Side-chain edits to a nanobody modelled against a Virgibacillus YolD-like protein

Target, a YolD-like family protein from Virgibacillus: MQDRGTIKWTASTMMMPEQTAMLKKYFAETEHKEKPILDEQQLADINMKLQCALHNDLTVKVKHFKNHDYYHVKGKLKMINSKRCTLQLNDADHTEIAFENLLDVTVL

Starting binder, a 117-residue nanobody: QVQLVESGGGLVQAGDSLRLSCAASGRTSSIIIMGWFRQAPGKERERVASILTISGSTDYADSVKGRFTISRDNAKRTLYLQMNTLKPEDTAVYYCAALLINGKDYWGQGTQVTVSS

Folding the sequences together gives this model.
């Protein structure tokens, strides 16, 4: 049952040990990188570079978001899977990257 | 922002052909996949055909292979669906869709195709 009559005051800012532990956990989690929001020019540039690399069989360096961090992979484009919405590279691990996790493409 | 407007739907007889058009406007350089979807009454929306903008590679649902052809005119920023040998089962609202590389999609309002026996 909700207490309608309770008025909360601003209390002292002294932190208790359990509050300190929560803040330490929060700061560790914020060491995780956020997935950046790409603007429309950046997306168009990625499209153009992928098109160029695919048609000319060029090697690319792809920056992508994975596990709260940024990774790079190099290779030729192996395929673009329109059903899975993924990019697959012809690198040693046959890396597959979802379009939504692409951050940058550089033609080498 | 991308806007998509379909046209070319109508009432036809089984065995006839129709060509649907989808005019794309706005910032279309970010589109990586365009496609046609359809939804018949009481059914889930299904993909009919798609085309990758960067390669021209196409994909079709099994139910339309050999009868439907998707194509693009980049200069006019227009997507087409040529539908041949139409069957009553093809009756649906047809939607044009575009997918950007960041996973955002855009849809048209749809155009009705009705195929009578």
């Amino acid at each position: 049952m909700q207490d309608r009559g309770t008025i909360k005051w601003t209390a002292s800012t002294m932190m208790m040990p359990e509050q300190t532990a929560m803040l330490k956990k929060y700061f560790a989690e914020t060491e995780h990188k956020e997935k950046p929001i790409l603007d429309e020019q950046q997306l168009a540039d990625i499209n153009m570079k992928l098109q160029c690399a695919l048609h000319n069989d060029l090697t690319v360096k792809v920056k992508h978001f994975k596990n709260h961090d940024y990774y790079h992979v190099k290779g030729k484009l192996k395929m673009i899977n329109s059903k899975r919405c993924t990019l697959q590279l012809n690198d040693a691990d046959h890396t597959e990257i979802a379009f939504e996790n692409l951050l940058d493409v550089t033609v080498l | 922002q991308v806007q998509l407007v379909e046209s070319g739907g109508g009432l036809v007889q089984a065995g006839d052909s129709l060509r649907l058009s989808c005019a794309a406007s706005g910032r279309t350089s970010s589109i990586i996949i365009m496609g046609w979807f359809r939804q018949a009454p009481g059914k889930e929306r299904e993909r009919v055909a798609s085309i990758l903008t960067i390669s021209g590679s196409t994909d079709y649902a099994d139910s339309v292979k050999g009868r439907f052809t998707i194509s693009r005119d980049n200069a006019k920023r227009t997507l087409y669906l040529q539908m041949n040998t139409l069957k009553p089962e093809d009756t649906a609202v047809y939607y044009c869709a575009a997918l950007l590389i960041n996973g955002k999609d855009y849809w048209g309002q749809g155009t009705q195709v009705t195929v009578s026996s």

The site was largely helical, comprising the target helix that carries E40, L43, N47 and Q51 and a mostly nonpolar patch around I80, C85 and F99. Binder CDR1 ran along the helix, hydrogen-bonding to target N47 through its backbone, while CDR2 and CDR3 supplied mainly aliphatic contacts. Numbering is sequential along each chain and follows no antibody scheme. Every structure and every effect on binding described here came from computation, not experiment.

In round 1, as long as I32->L and I101->V were both included, the binder was predicted to outbind the starting design. In CDR1, L32 kept the contact with target F99 and also reached I80, whereas the shorter V101 in CDR3 stayed against target L43 and I46 but gave up L102. Leucine may have fitted the nonpolar patch better, although neither edit was tested alone. The pair was carried forward as the running best.

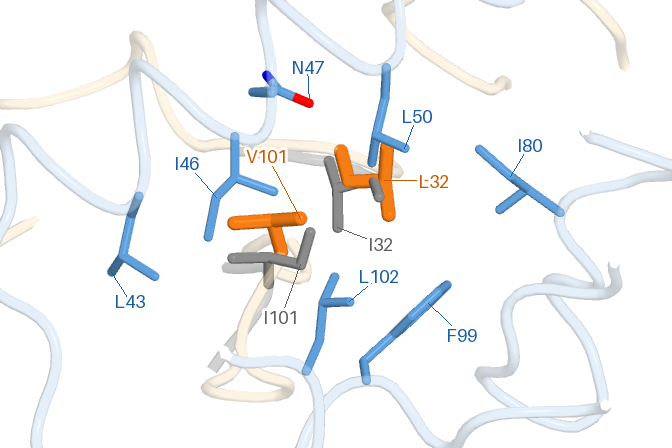
I101->V and I32->L near target L43, I46, I80, F99 and L102, with old side chains in gray, new ones in orange and target residues in blue. Only one of the repeated predictions is pictured each time, with dashes for its possible hydrogen bonds; only those that persist from model to model count as bonds in the text.

The round 2 variant, L32->Y with N102->H, was annotated as sharply lowering predicted affinity. Binder L32 had rested on target I80 and F99, and N102 in CDR3 on target L43, but the variant could not be placed reliably. Either ring might have crowded the interface. Both edits were discarded.

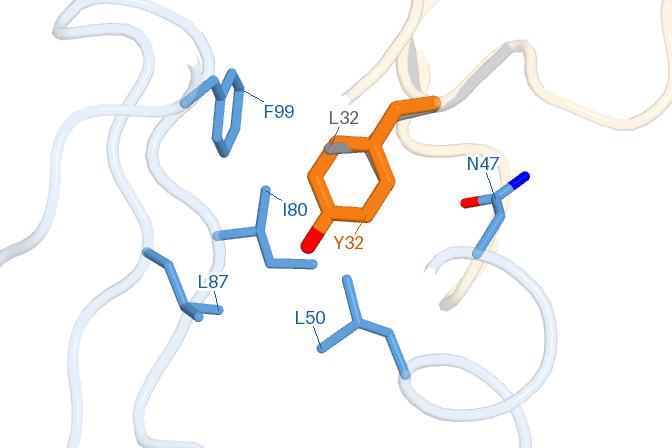
L32->Y, with the variant laid onto the earlier pose, near target N47, L50, I80, L87 and F99.

Round 3 examined I33->P, and the result was a large loss of modelled binding relative to the running best. This CDR1 isoleucine had contacted target S82 and F99; with proline, no dependable complex emerged. Proline restricts the backbone and removes its amide hydrogen, so it may have distorted the loop as well as shortening the side chain's reach. I33 was retained.

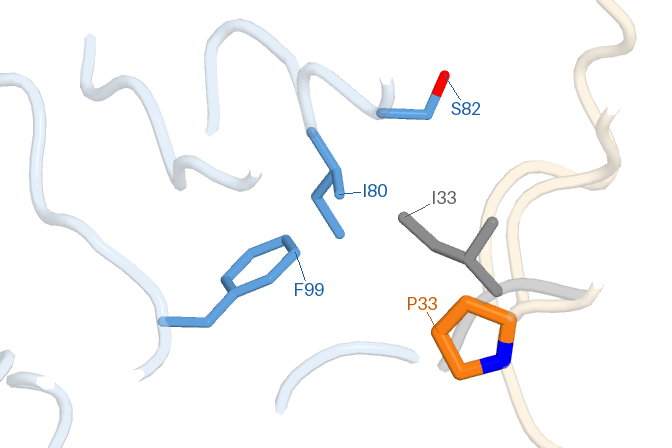
I33->P, with the variant laid onto the earlier pose, beside target I80, S82 and F99.

As far as predicted binding went, S55->Y in round 4 was beneficial. The CDR2 serine had made no consistent contact, whereas tyrosine lay against target Q51, C52 and H55, its broad ring apparently covering helix surface that serine could not reach. Target Q51 also gained hydrogen bonds to binder T53 and the L32 backbone, along with packing from L32. In exchange, binder I33 left target F99, binder L52 left target I80, and binder S50 lost a hydrogen bond to target S82. Y55 joined the running best.

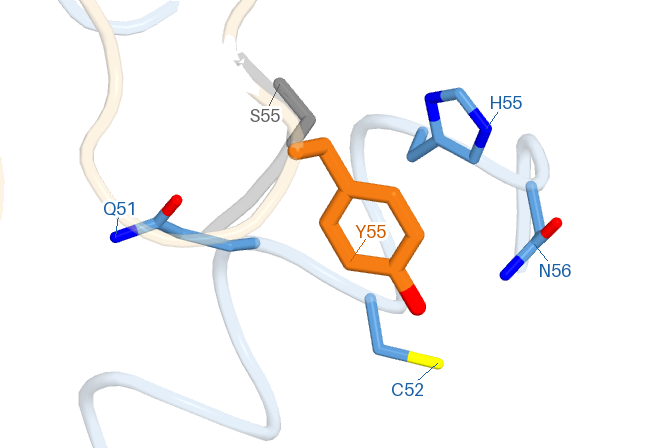
S55->Y, with the old binder laid onto the new pose, beside target Q51, C52, H55 and N56.

Round 5 assessed S29->L with I31->Q; the binder was computed to underperform the running best by a wide margin. Both CDR1 positions had hydrogen-bonded to target N47 through the backbone, and the variant had no well-defined placement. The loop shape supporting those bonds may have been disturbed, but the effects of the two edits could not be separated. Neither was kept.

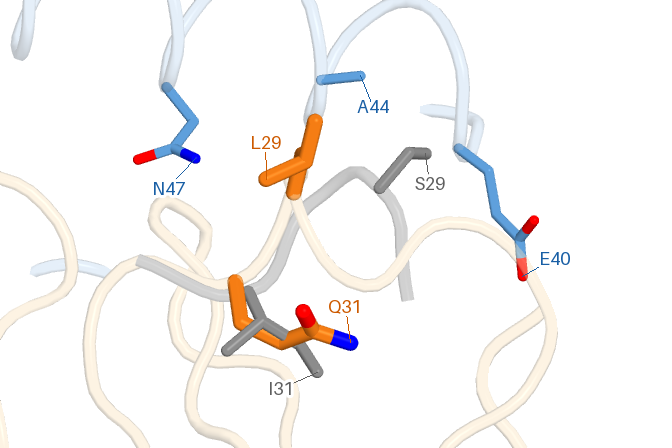
S29->L and I31->Q near target E40, A44 and N47.

For round 6, the S30->T variant was built from the running best, and it was predicted to be neither stronger nor weaker. Threonine preserved this CDR1 position's contact with target L43 and added A44. The extra methyl group seemed to fit without contributing much, and serine remained.

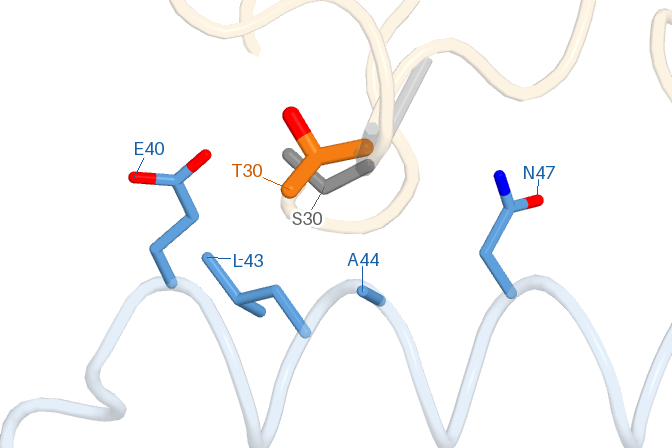
S30->T beside target E40, L43, A44 and N47.

With L32->S and V101->I included in round 7, the binder was expected to fall far short of the running best. Binder L32 had engaged target Q51, I80 and F99, and binder V101 had met target L43, I46 and N47; the new contacts could not be assigned with confidence. Because the starting design had accommodated I101, replacing the nonpolar L32 with a small polar residue was the likelier cause, though an unproven one. Both edits were dropped.

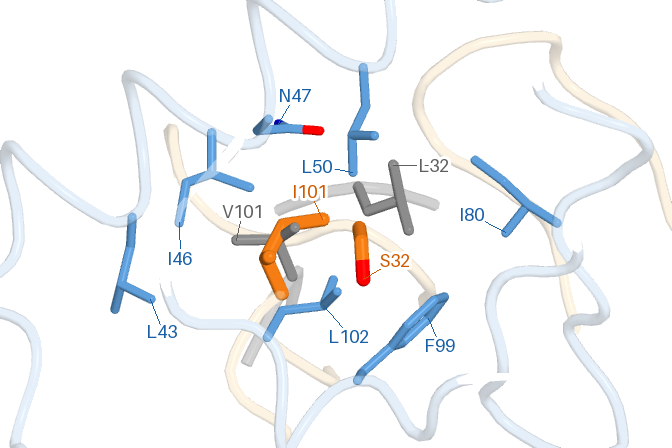
V101->I and L32->S near target L43, I46, I80, F99 and L102.

In round 8, the variant combining S29->V and Y55->N was classed as strongly affinity-lowering in the prediction. Binder V29 kept the backbone hydrogen bond to target N47, but N55 only grazed target L54, in place of the tyrosine's contacts with Q51, C52 and H55. The binder shifted, and its L32 and T53 lost their hold on target Q51. Binder I33 and S50 recovered their earlier contacts and S30 bonded to the backbone of target A44, evidently without compensating. This partial reversal of round 4 suggested that the ring helped set the pose, although valine may also have contributed. The running best was unchanged.

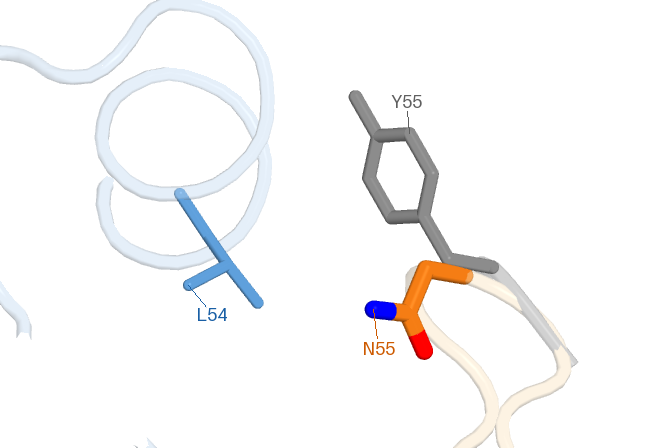
Y55->N, with the old binder laid onto the new pose, near target L54.

Binding was examined in round 9 for R27->T with I54->H, and the computed result was a loss relative to the running best. In CDR1, T27 still touched target E40 but could not form the arginine's salt bridge. In CDR2, H54 kept its contacts with target Q51 and added a hydrogen bond there, yet no longer lay against N47 or M48. Lost charge pairing, lost aliphatic packing or both could have been responsible, and neither edit was adopted.

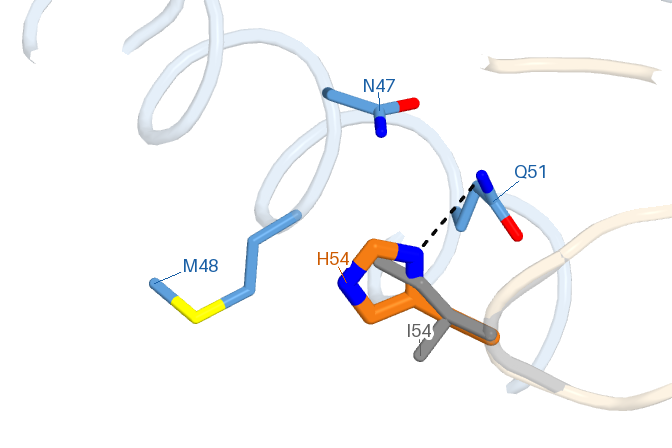
I54->H beside target N47, M48 and Q51.

For modelled binding to the target, S29->R in round 10 was beneficial. Arginine preserved the serine's backbone hydrogen bond to target N47, while its side chain lay across target A44 and hydrogen-bonded to Q41. A long aliphatic stem with a polar tip plausibly suited this stretch of helix. Binder T53 also gained a backbone hydrogen bond to target Q51, and R29 was carried forward.

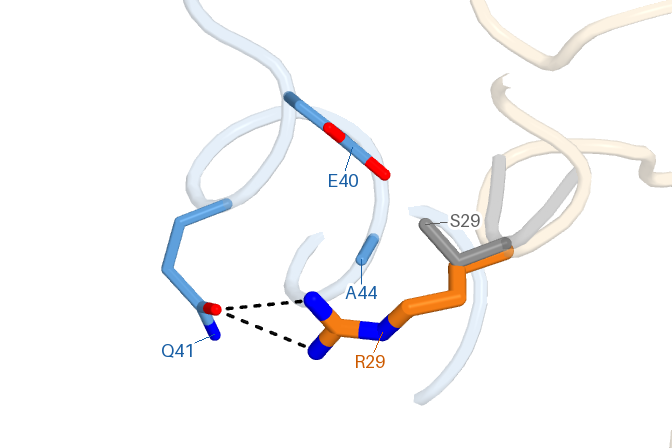
S29->R beside target E40, Q41 and A44.

When R27->K and L52->F were assessed in round 11, the binder was predicted to perform like the running best. K27 stayed against target E40 without the salt bridge. In CDR2, L52 had only brushed target Q51 and L54, whereas phenylalanine settled against both and against I80. The edits might have offset each other or each mattered little, and neither was retained.

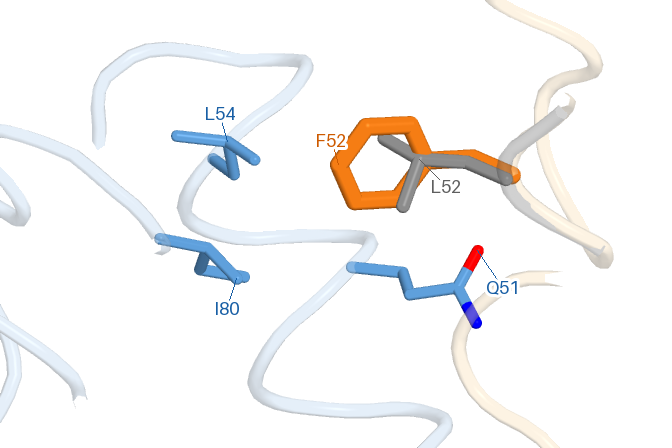
L52->F beside target Q51, L54 and I80.

The G103->D variant was built from the running best in round 12, and it was by far the weaker binder in the prediction. This CDR3 glycine had made only glancing contact with target F99 and E100, and the variant's position on the target was uncertain. Aspartate may have been repelled by target E100, lacked room, or disfavored a turn accessible to glycine. G103 stayed.

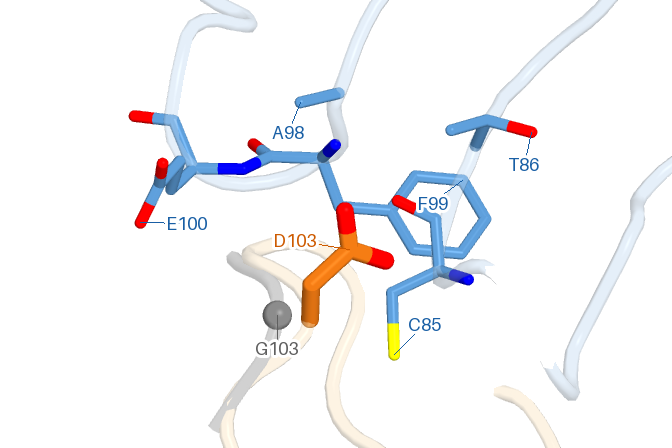
G103->D, with the variant laid onto the earlier pose, near target C85, T86, A98, F99 and E100.

With I54->M included in round 13, the binder was expected to track the running best closely. Methionine reproduced the isoleucine's contacts with target M48 and Q51, including the backbone hydrogen bond, and also touched N47. Either nonpolar side chain appeared adequate here, and I54 remained.

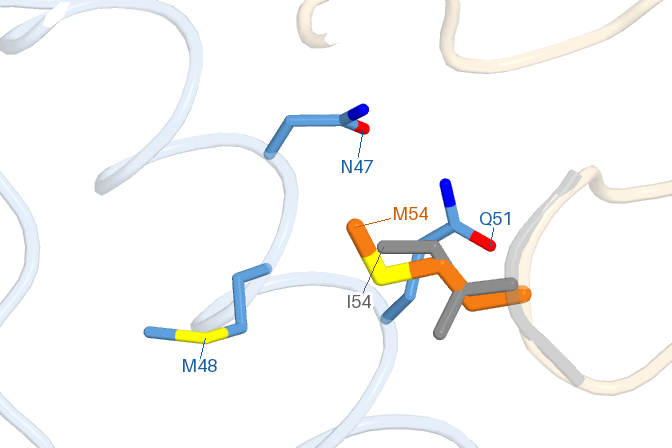
I54->M beside target N47, M48 and Q51.

In round 14, R27->K alone was annotated as preserving computed affinity. Lysine again contacted target E40 without the salt bridge, so that bridge appeared dispensable, at least while a long, positive side chain remained. This also implied that L52->F had added little in round 11. R27 was kept.

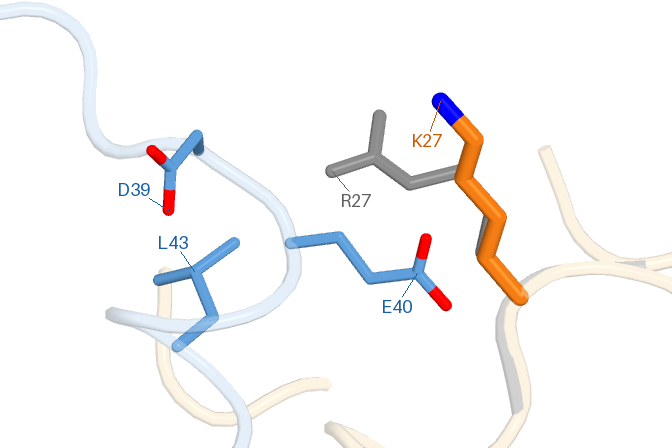
R27->K beside target D39, E40 and L43.

Round 15 examined S30->T, now alongside binder R29, and the result was predicted parity with the running best. Threonine added target E40 and A44 to the serine's contact with L43, while binder V101 lost touch with target I46. As in round 6, wider contact at this position brought no evident advantage, and the edit was not adopted.

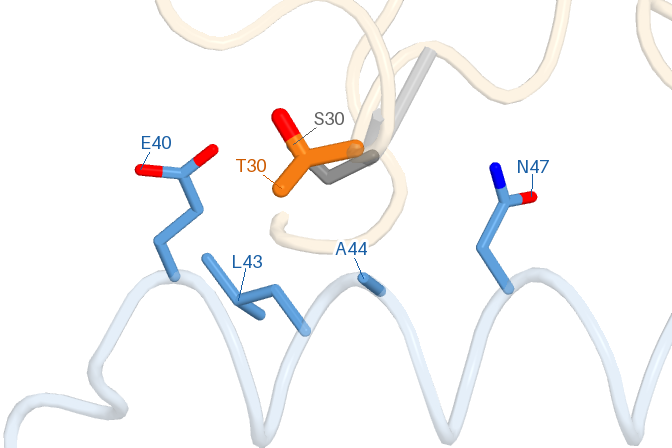
S30->T near target E40, L43, A44 and N47.

As far as modelled binding went, N102->M in round 16 was highly detrimental. The CDR3 asparagine had rested against target L43, and the variant yielded no trustworthy arrangement. That contact did not explain the loss, since methionine ordinarily suits a leucine neighbor; asparagine may instead have supported the loop's shape. The edit was rejected, and it gave further reason not to blame round 2 on L32->Y alone.

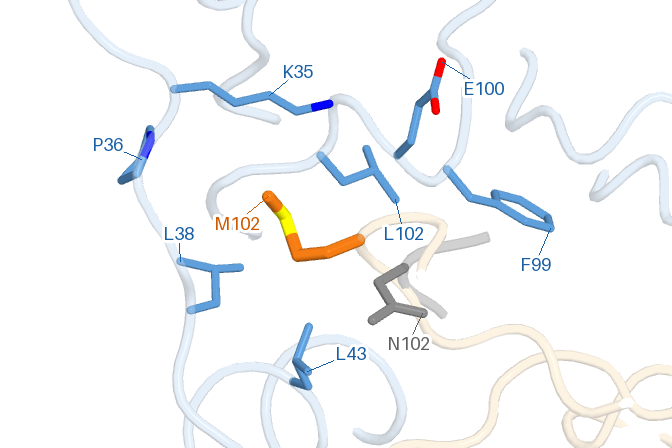
N102->M near target L38, L43, F99, E100 and L102.

The best design overall came from round 10. It carried S29->R, I32->L, S55->Y and I101->V, had a confidently modelled interface, and was predicted to bind far better than the starting nanobody.

Final design: QVQLVESGGGLVQAGDSLRLSCAASGRTRSILIMGWFRQAPGKERERVASILTIYGSTDYADSVKGRFTISRDNAKRTLYLQMNTLKPEDTAVYYCAALLVNGKDYWGQGTQVTVSS

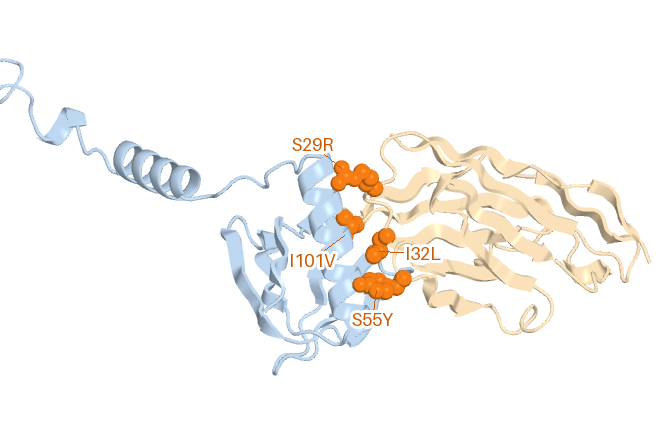
The whole final complex, with the target in pale blue, the binder in pale orange and side chains that differ from the start as orange spheres.

Taken together, the predictions favored a binder that held target N47 through the backbone of positions 29 and 31, and target Q51 through positions 32, 53 and 54. Around those hydrogen bonds, they favored side chains reaching farther along the helix: a long, polar-tipped arginine at 29 for target Q41 and A44, and an aromatic tyrosine at 55 for target Q51, C52 and H55. Aliphatic binder residues supplied much of the remaining packing, with L32 on target I80 and F99, I54 or M54 on target M48, V101 on target L43 and I46, and the unedited L99 on target C85 and F99.

The predictions tolerated lysine at binder position 27, threonine at 30 and, alongside that lysine, phenylalanine at 52. They favored keeping binder I33, N102 and G103, where proline, methionine and aspartate, respectively, each caused a large loss. Tyrosine or serine at 32, leucine or valine at 29, glutamine at 31, threonine at 27, histidine at 54 or 102, and asparagine at 55 were also disfavored, though only as members of paired edits.